Engineer: The target is a polymerase beta nucleotidyltransferase domain-containing protein from Halobacteroidaceae. Its site spans helices, strands and loops, mixing aromatic and acidic side chains. The binder is an antibody Fv, numbered sequentially along each chain.

Target: MELKADKLITPDEISIVVNRLLTAYHPNTKSIYLFGSYAWGNPNEDSDLDIMVVLKEAQQNPHKRVVKGYKALRGIMTPTDLIVYTEEEYKKLLKDEFSLCNHIVKEGKKLYEC

Starting design: VH: QVQLQESGPGLVKPSETLSLTCTVSGFSVSNSNWHWVRQAPGKGLEWLGVILSNGSTKYNTPFTSRLTISVDTSKNQFSLKLSSVTAADTAVYYCARSQGGYFAHWGQGTLVTVSS VL: EIVLTQSPDFQSVTPKEKVTITCRASQSILLNLHWYQQKPDQSPKLLIKHASTLESGIPSRFSGSGSGTDFTLTINSLEAEDAATYYCQQNLVTPWTFGQGTKLEIK

Predicted complex (target, then binder):
């Protein structure tokens, strides 16, 4: 028997994740989006929190940018799947209407914008 | 605990339409992006197309005139129809779920043979 | 369309050795590169997401690295159960594409 409703990620847990990411990338964060089942609906106990971070500019290579975010979430029990783009990369990706980035912007939830 | 299961005929005659259904368990079909991927015997994986949670579809270029992907929310299923098949369409067909751009959930695959 | 080219196509390997497989993209895909393992008569299994993030439940002997156009899957201390075909996949833009595959066999 599964205990589905009692295992969902809460709004307070999402706020903690967002605040950790804002602190880690400060002052470079342009926006943060929620996507996946927690934004599009019908999450279950196995669902990760799916987060896209948009940074104002490239200060590190793509690998180091994403690792910085995961390090900021260390110690939190909230399973989070993180993707990170710069504003330049983000704007280019938005031109493809079937990209994941475009879907996130159209159907996701904007959690932060500077 | 998302589970995917392909179903449909294993044998299709040339020029006819290949029709497959993927039944989704443990999750609503309305709330993910759903893909079809195939693999000809002894060959690599080939992405066929996607239906987004908002209902929009995109098909790989060779299939744009022959492929239809659709959702049936009442049955919690999504489907593939590939028209005018030839022997080149013989493959194992997989349904798959994406959320973050990768496929963590796959069906077991179903072999479809195109033969007279 | 983004073409992913894997190297080598085939490799015969000895248990406990380190194995590397490369994937090269025809244009930059940033970190939008994922690795799968497929054993005979089985569905692909996700190993690595976003170039370097290990999927839950995957042994730590698997690792991924790279960004842009050049990516590597590494198996540290190969085990017999790792004999399989490995694929990379990109999701930067549609159509999504896979590499042609790298088959690993045990000597």
């Amino acid at each position: 028997m599964e205990l589905k409703a009692d295992k969902l990620i809460t709004p307070d847990e999402i706020s903690i994740v967002v605040n950790r990411l804002l602190t880690a990338y400060h002052p470079n964060t342009k926006s943060i989006y929620l996507f996946g089942s927690y934004a599009w609906g019908n999450p279950n106990e196995d669902s990760d929190l799916d987060i896209m971070v948009v940074l104002k500019e490239a200060q590190q290579n793509p690998h180091k940018r994403v690792v910085k975010g995961y390090k900021a979430l260390r110690g939190i029990m909230t399973p989070t799947d993180l993707i990170v783009y710069t504003e330049e990369e983000y704007k280019k990706l938005l031109k493809d209407e079937f990209s994941l980035c475009n879907h996130i912007v159209k159907e996701g939830k904007k959690l932060y914008e500077c | 605990q998302v589970q995917l299961q392909e179903s449909g005929p294993g044998l299709v005659k040339p020029s006819e339409t290949l029709s497959l259904t993927c039944t989704v368990s443990g999750f609503s079909v309305s709330n993910s992006n759903w893909h079809w991927v195939r693999q000809a015997p002894g060959k690599g994986l080939e992405w066929l197309g996607v239906i987004l949670s908002n209902g929009s579809t995109k098909y790989n270029t060779p299939f744009t005139s022959r492929l239809t992907i659709s959702v049936d929310t009442s049955k919690n299923q999504f489907s593939l129809k590939l028209s005018s098949v030839t022997a080149a369409d013989t493959a194992v067909y997989y349904c798959a779920r994406s959320q973050g751009g990768y496929f963590a959930h796959w069906g077991q695959g179903t072999l479809v043979t195109v033969s007279s | 369309e983004i073409v992913l080219t894997q190297s080598p196509d085939f490799q015969s390997v000895t248990p406990k050795e380190k194995v590397t497989i490369t994937c090269r993209a025809s244009q930059s895909i940033l970190l939008n590169l994922h690795w799968y393992q497929q054993k005979p008569d089985q569905s692909p299994k996700l190993l690595i997401k976003h170039a370097s993030t290990l999927e839950s439940g995957i042994p730590s002997r698997f690792s991924g690295s790279g960004s842009g156009t050049d990516f590597t899957l590494t198996i540290n201390s190969l085990e017999a159960e790792d004999a399989a075909t490995y694929y990379c996949q990109q999701n930067l833009v549609t159509p999504w594409t896979f590499g042609q595959g790298t088959k690993l066999e045990i000597k």

Analyst: Every structure and binding outcome here is computed rather than measured.

Engineer: Is light K49Y + light T94S expected to keep, gain or lose binding?

Analyst: Likely to lose a great deal. Light Lys49 forms a salt bridge with target Asp48, while light Thr94 meets target Asp96 and Phe98. The variant has no reliable pose; losing the charge or the threonine methyl could be responsible.

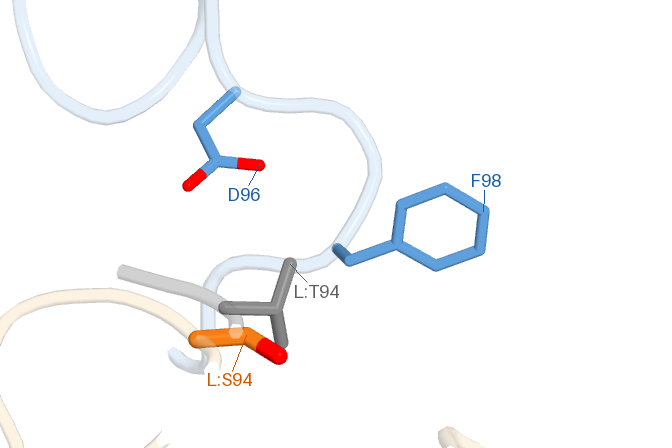
Light T94S beside target Asp96 and Phe98, with the old side chain gray, the new one orange and target residues blue. Throughout, dashed lines are the polar contacts of just the one model drawn; the text goes by what most predictions agree on, which may be fewer bonds.

Engineer: Is light I29V worse at binding than the running best?

Analyst: Yes, it is predicted to be worse. Neither side chain steadily touches the target, and heavy Gln99 even gains contact with target Trp40, so the contacts don't explain it.

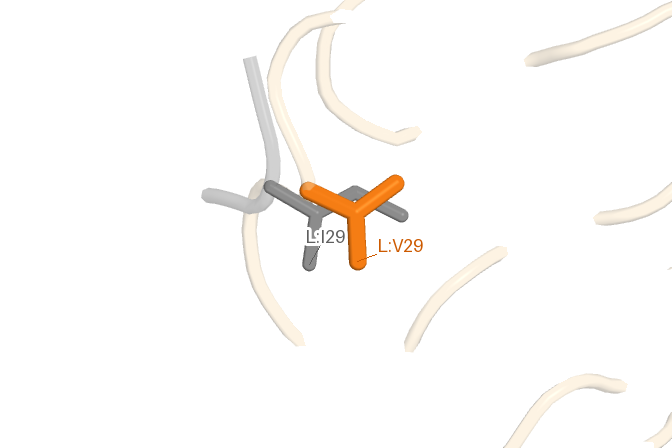
Light I29V, with no target residue near enough to draw.

Engineer: Should heavy S53N be considered a downgrade?

Analyst: No, a predicted upgrade, and it becomes the running best. Asparagine keeps serine's hydrogen bond to target His103. Heavy Leu52 now rests against that histidine, heavy Asn54 hydrogen-bonds to target Glu107, and heavy Gln99 meets target Trp40. The longer polar side chain may seat its loop better.

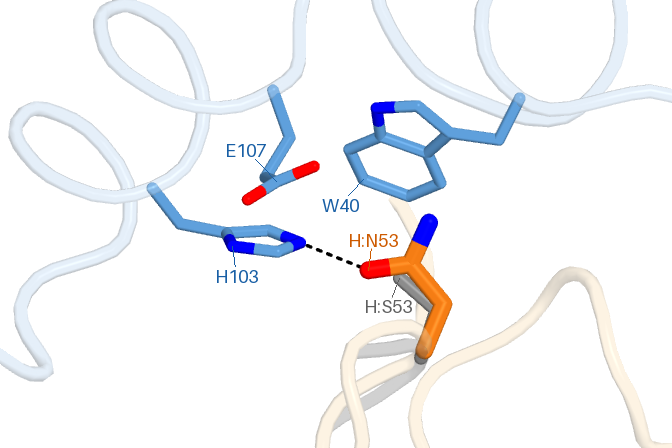
Heavy S53N with target Trp40, His103 and Glu107.

Engineer: Were the binder to carry heavy N53R + light V93Y, how would it fare?

Analyst: Likely far worse than the running best. Heavy Asn53 bonds to target His103 and light Val93 lies against target Asp96. Both replacements are bulkier and may not fit, though no dependable pose emerges to show it.

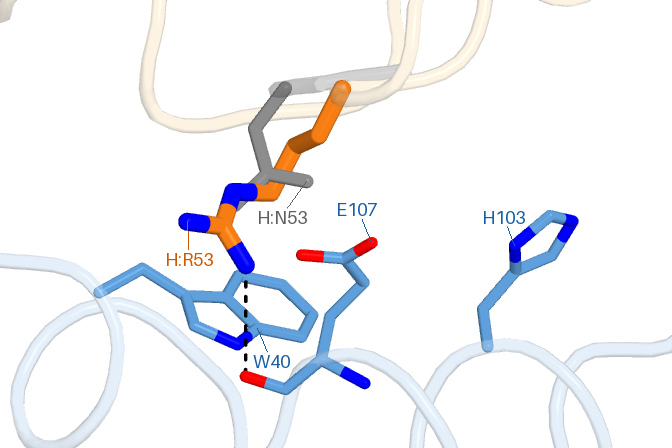
Heavy N53R with target Trp40, His103 and Glu107.

Engineer: What does heavy K58F + light T94F do to binding?

Analyst: It sharply weakens predicted binding. Both original residues touch target Phe98, and light Thr94 also hydrogen-bonds to target Asp96. The variant's placement is uncertain, but the added rings may crowd Phe98, and phenylalanine lacks threonine's hydroxyl.

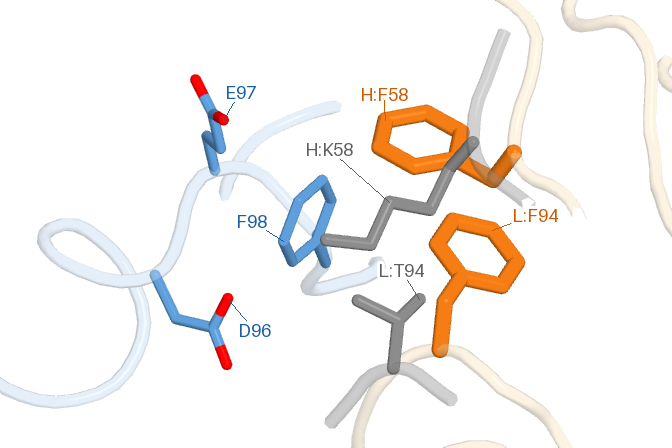
Light T94F and heavy K58F around target Asp96, Glu97 and Phe98.

Engineer: Would heavy N54D + heavy Q99R keep, gain or lose binding?

Analyst: Likely lose it, by a wide margin. Heavy Asp54 gains a salt bridge with target Lys106, but puts negative charge beside target Glu107, formerly a hydrogen-bond partner. Heavy Arg99 trades glutamine's contacts with target Gly36, Ser37 and Trp40 for a salt bridge to target Asp50 and a bond to the target Asp48 backbone. Repulsion or lost packing may outweigh the new pairings.

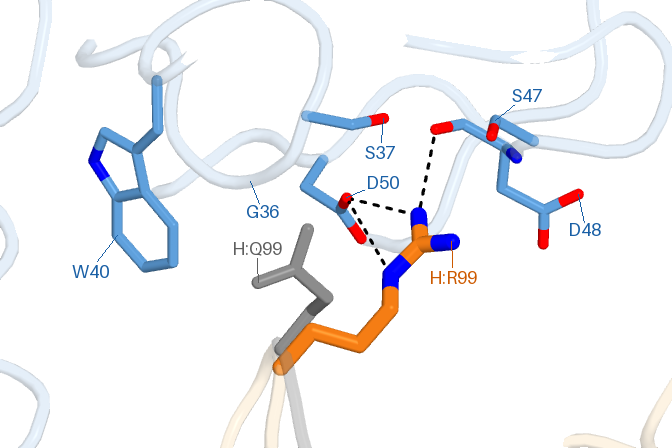
Heavy Q99R with target Gly36, Ser37, Trp40, Asp48 and Asp50.

Engineer: Is heavy Y102S + light L30N worse than the running best?

Analyst: Yes, far worse in the prediction, with no trustworthy pose. Heavy Tyr102 hydrogen-bonds to target Asp81, and light Leu30 leans on target Tyr85 and Glu89. Serine probably lacks the reach, and asparagine the nonpolar surface, but their effects can't be separated.

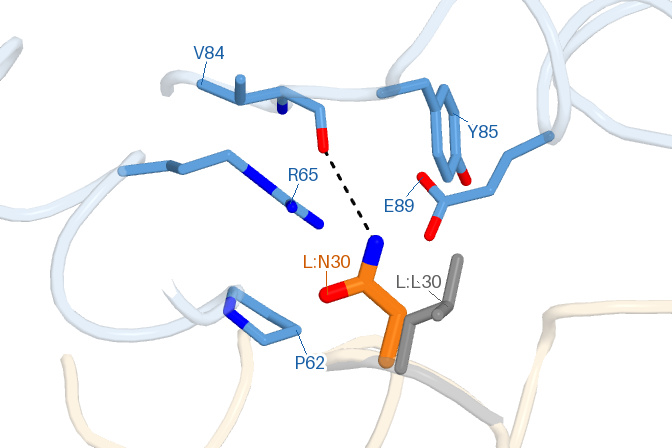
Light L30N near target Pro62, Tyr85 and Glu89.

Engineer: Does heavy N31Q + light L92V count as a downgrade?

Analyst: Yes, a predicted downgrade. Heavy Asn31 lies against target Trp40, Gly41 and Asn42; glutamine keeps Gly41 and hydrogen-bonds to Asn42, but leaves Trp40. Light Val92 touches target Leu93, as leucine does. Elsewhere, target Ser37 gains contact with heavy Phe27 but loses its bond to heavy Gln99. Either change in length could loosen the fit.

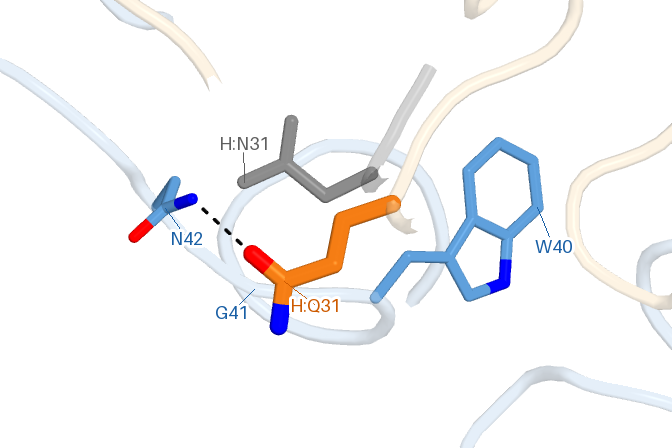
Heavy N31Q beside target Trp40, Gly41 and Asn42.

Engineer: How would the binder fare with heavy G100R?

Analyst: Likely far worse. Heavy Gly100 only grazes target Phe35 and Leu100. Arginine presses against Phe35 and forms salt bridges with target Asp50 and Asp81. However, heavy Gln99 loses its bond to target Ser37, light Lys49 its bridge to target Asp48, and light His50 its bond to target Asp81. Arginine seems to make room at its neighbours' expense.

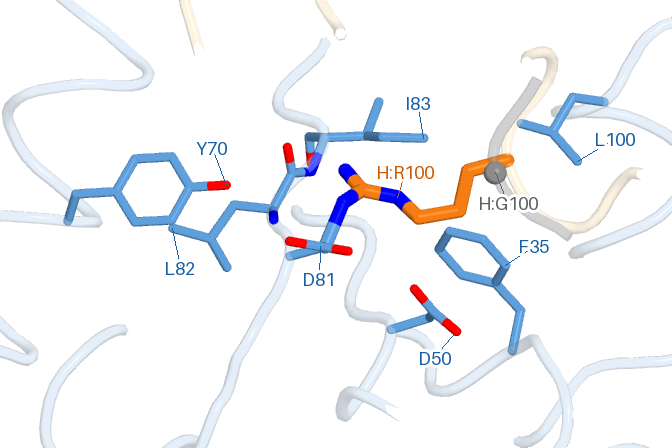
Heavy G100R among target Phe35, Asp50, Asp81 and Leu100.

Engineer: What does heavy G100F + light L92F do?

Analyst: It greatly weakens modelled binding and leaves the pose unresolved. Rings replace the glycine near target Phe35 and the leucine against target Leu93. Those neighbours are hydrophobic, but there may be too little space.

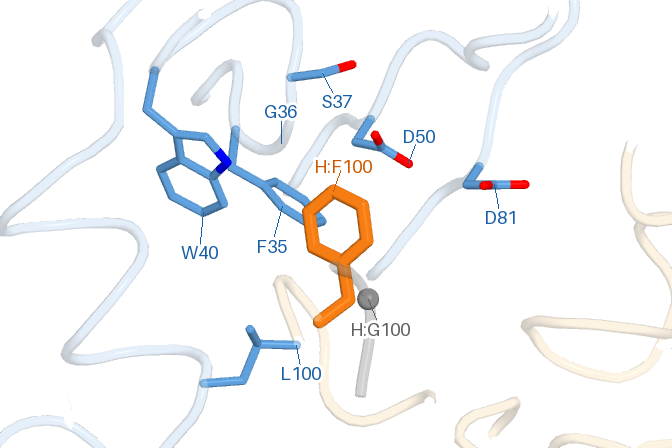
Heavy G100F with target Phe35, Trp40 and Leu100.

Engineer: Is heavy Q99S + heavy Y102H expected to keep, gain or lose binding?

Analyst: Likely to lose binding. Serine gives up glutamine's hold on target Gly36, Ser37 and Trp40, and histidine merely brushes target Asp81, where tyrosine hydrogen-bonds. Light Lys49 gains a bridge to Asp81, while light Leu31 leaves target His63. The replacements appear too short.

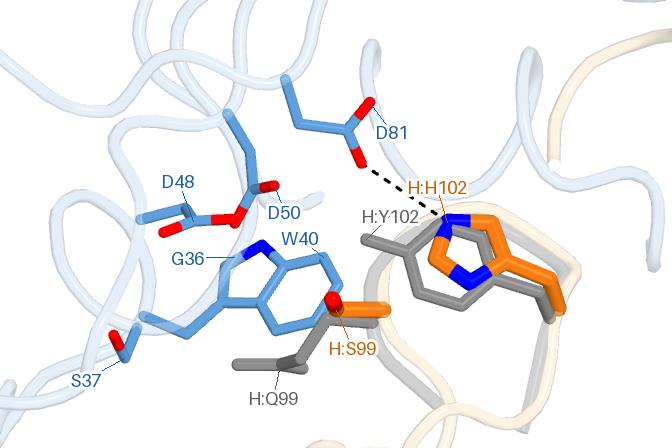
Heavy Q99S and heavy Y102H with target Gly36, Ser37, Trp40 and Asp81.

Engineer: Is heavy S56Y worse than the running best?

Analyst: Yes, it is predicted to be much worse. Tyrosine touches target Phe98 just as serine does, while target Ser37 gains heavy Phe27 as a contact and loses its bond to heavy Gln99. The bulk may shift the binder, though these changes hardly explain so large a drop.

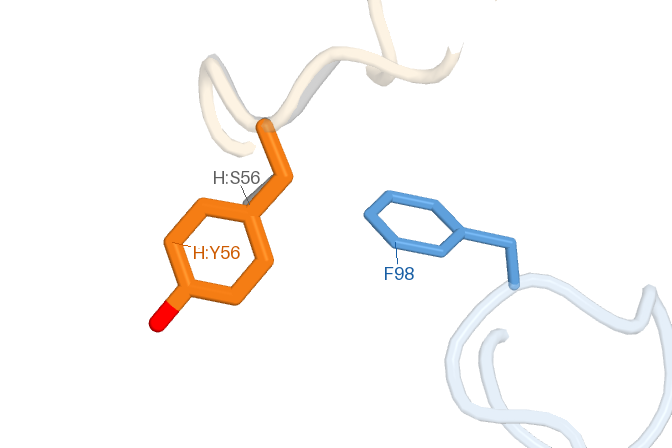
Heavy S56Y beside target Phe98.

Engineer: Should heavy S56V + heavy G100I be considered a downgrade?

Analyst: Yes, a large predicted one. Branched side chains replace the serine against target Phe98 and the glycine near target Phe35 and Leu100. Without a credible pose, crowding is only an inference, though it fits the other mutations at both positions.

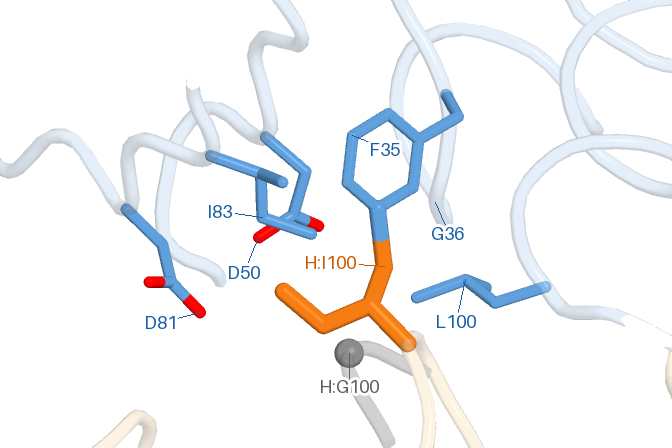
Heavy G100I with target Phe35, Ile83 and Leu100.

Engineer: Were it to carry heavy G100Y + light L92F, how would it fare?

Analyst: Likely far worse, and its new contacts can't be assigned. Tyrosine's hydroxyl could suit the nearby acids, but rings beside target Phe35 and Leu93 may again overfill the space that glycine and leucine occupy.

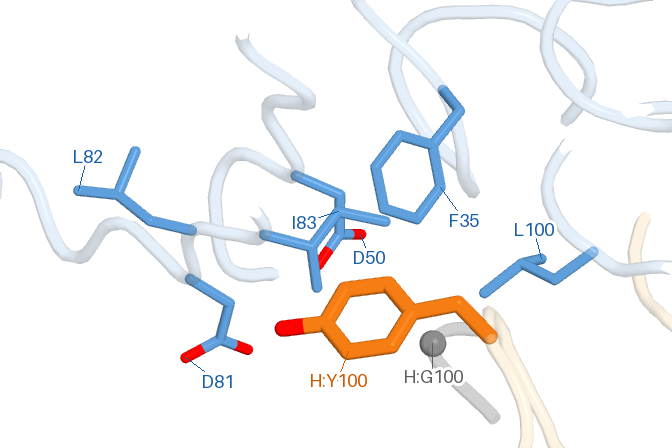
Heavy G100Y with target Phe35, Asp50, Asp81 and Leu100.

Engineer: What does light N32A + light W96Y do to binding?

Analyst: It strengthens predicted binding, and both mutations are kept. Alanine drops light Asn32's hydrogen bond to target Tyr85, and neither residue at light 96 steadily touches the target. Target Asp81 exchanges its bond with light His50 for a salt bridge with light Lys49. Smaller side chains may let the loops settle, but neither mutation can be credited alone.

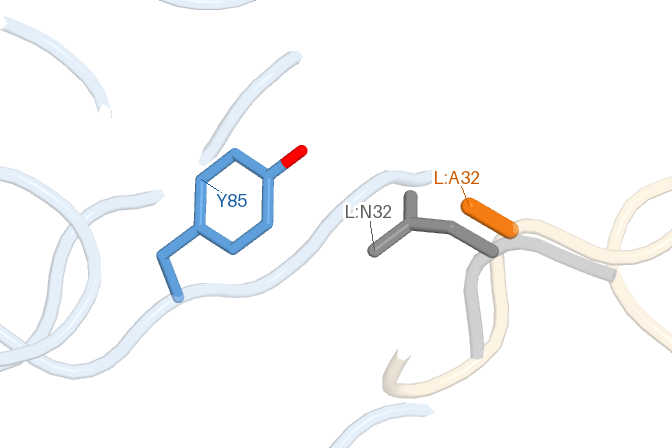
Light N32A beside target Tyr85.

Engineer: Which design is best overall?

Analyst: The one carrying heavy S53N + light N32A + light W96Y. It is predicted to bind far better than the start, with moderate confidence in its interface.

Final design: VH: QVQLQESGPGLVKPSETLSLTCTVSGFSVSNSNWHWVRQAPGKGLEWLGVILNNGSTKYNTPFTSRLTISVDTSKNQFSLKLSSVTAADTAVYYCARSQGGYFAHWGQGTLVTVSS VL: EIVLTQSPDFQSVTPKEKVTITCRASQSILLALHWYQQKPDQSPKLLIKHASTLESGIPSRFSGSGSGTDFTLTINSLEAEDAATYYCQQNLVTPYTFGQGTKLEIK

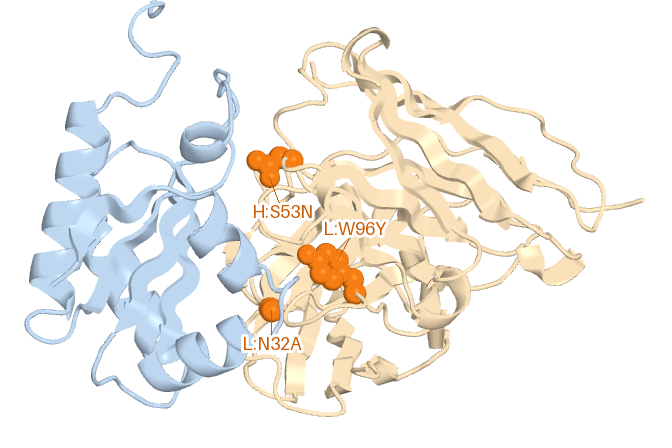
The final complex, with the target pale blue, the binder pale orange and the changed side chains as orange spheres.

Engineer: What does this target want from a binder?

Analyst: The predictions favor neutral polar side chains of suitable reach: heavy Asn53 and Asn54 at target His103 and Glu107, heavy Gln99 at target Gly36 and Trp40, and heavy Tyr102 at target Asp81. Light Lys49 supplies positive charge for target Asp48 and Asp81. Light Leu30, Leu31 and Leu92 provide nonpolar packing around target Pro62, Val66, Tyr85 and Leu93, while heavy Leu52, Ser56 and Lys58 join light Thr94 around target Phe98. Light Ala32 and Tyr96 are favored as a pair.

They disfavor enlarging heavy Gly100 or adding rings around target Phe98. Less certainly, since those mutations come paired with others, they also disfavor placing an acid beside target Glu107 or shortening heavy Gln99 and Tyr102. Even on this acidic surface, they favor preserving the fit over adding arginine salt bridges.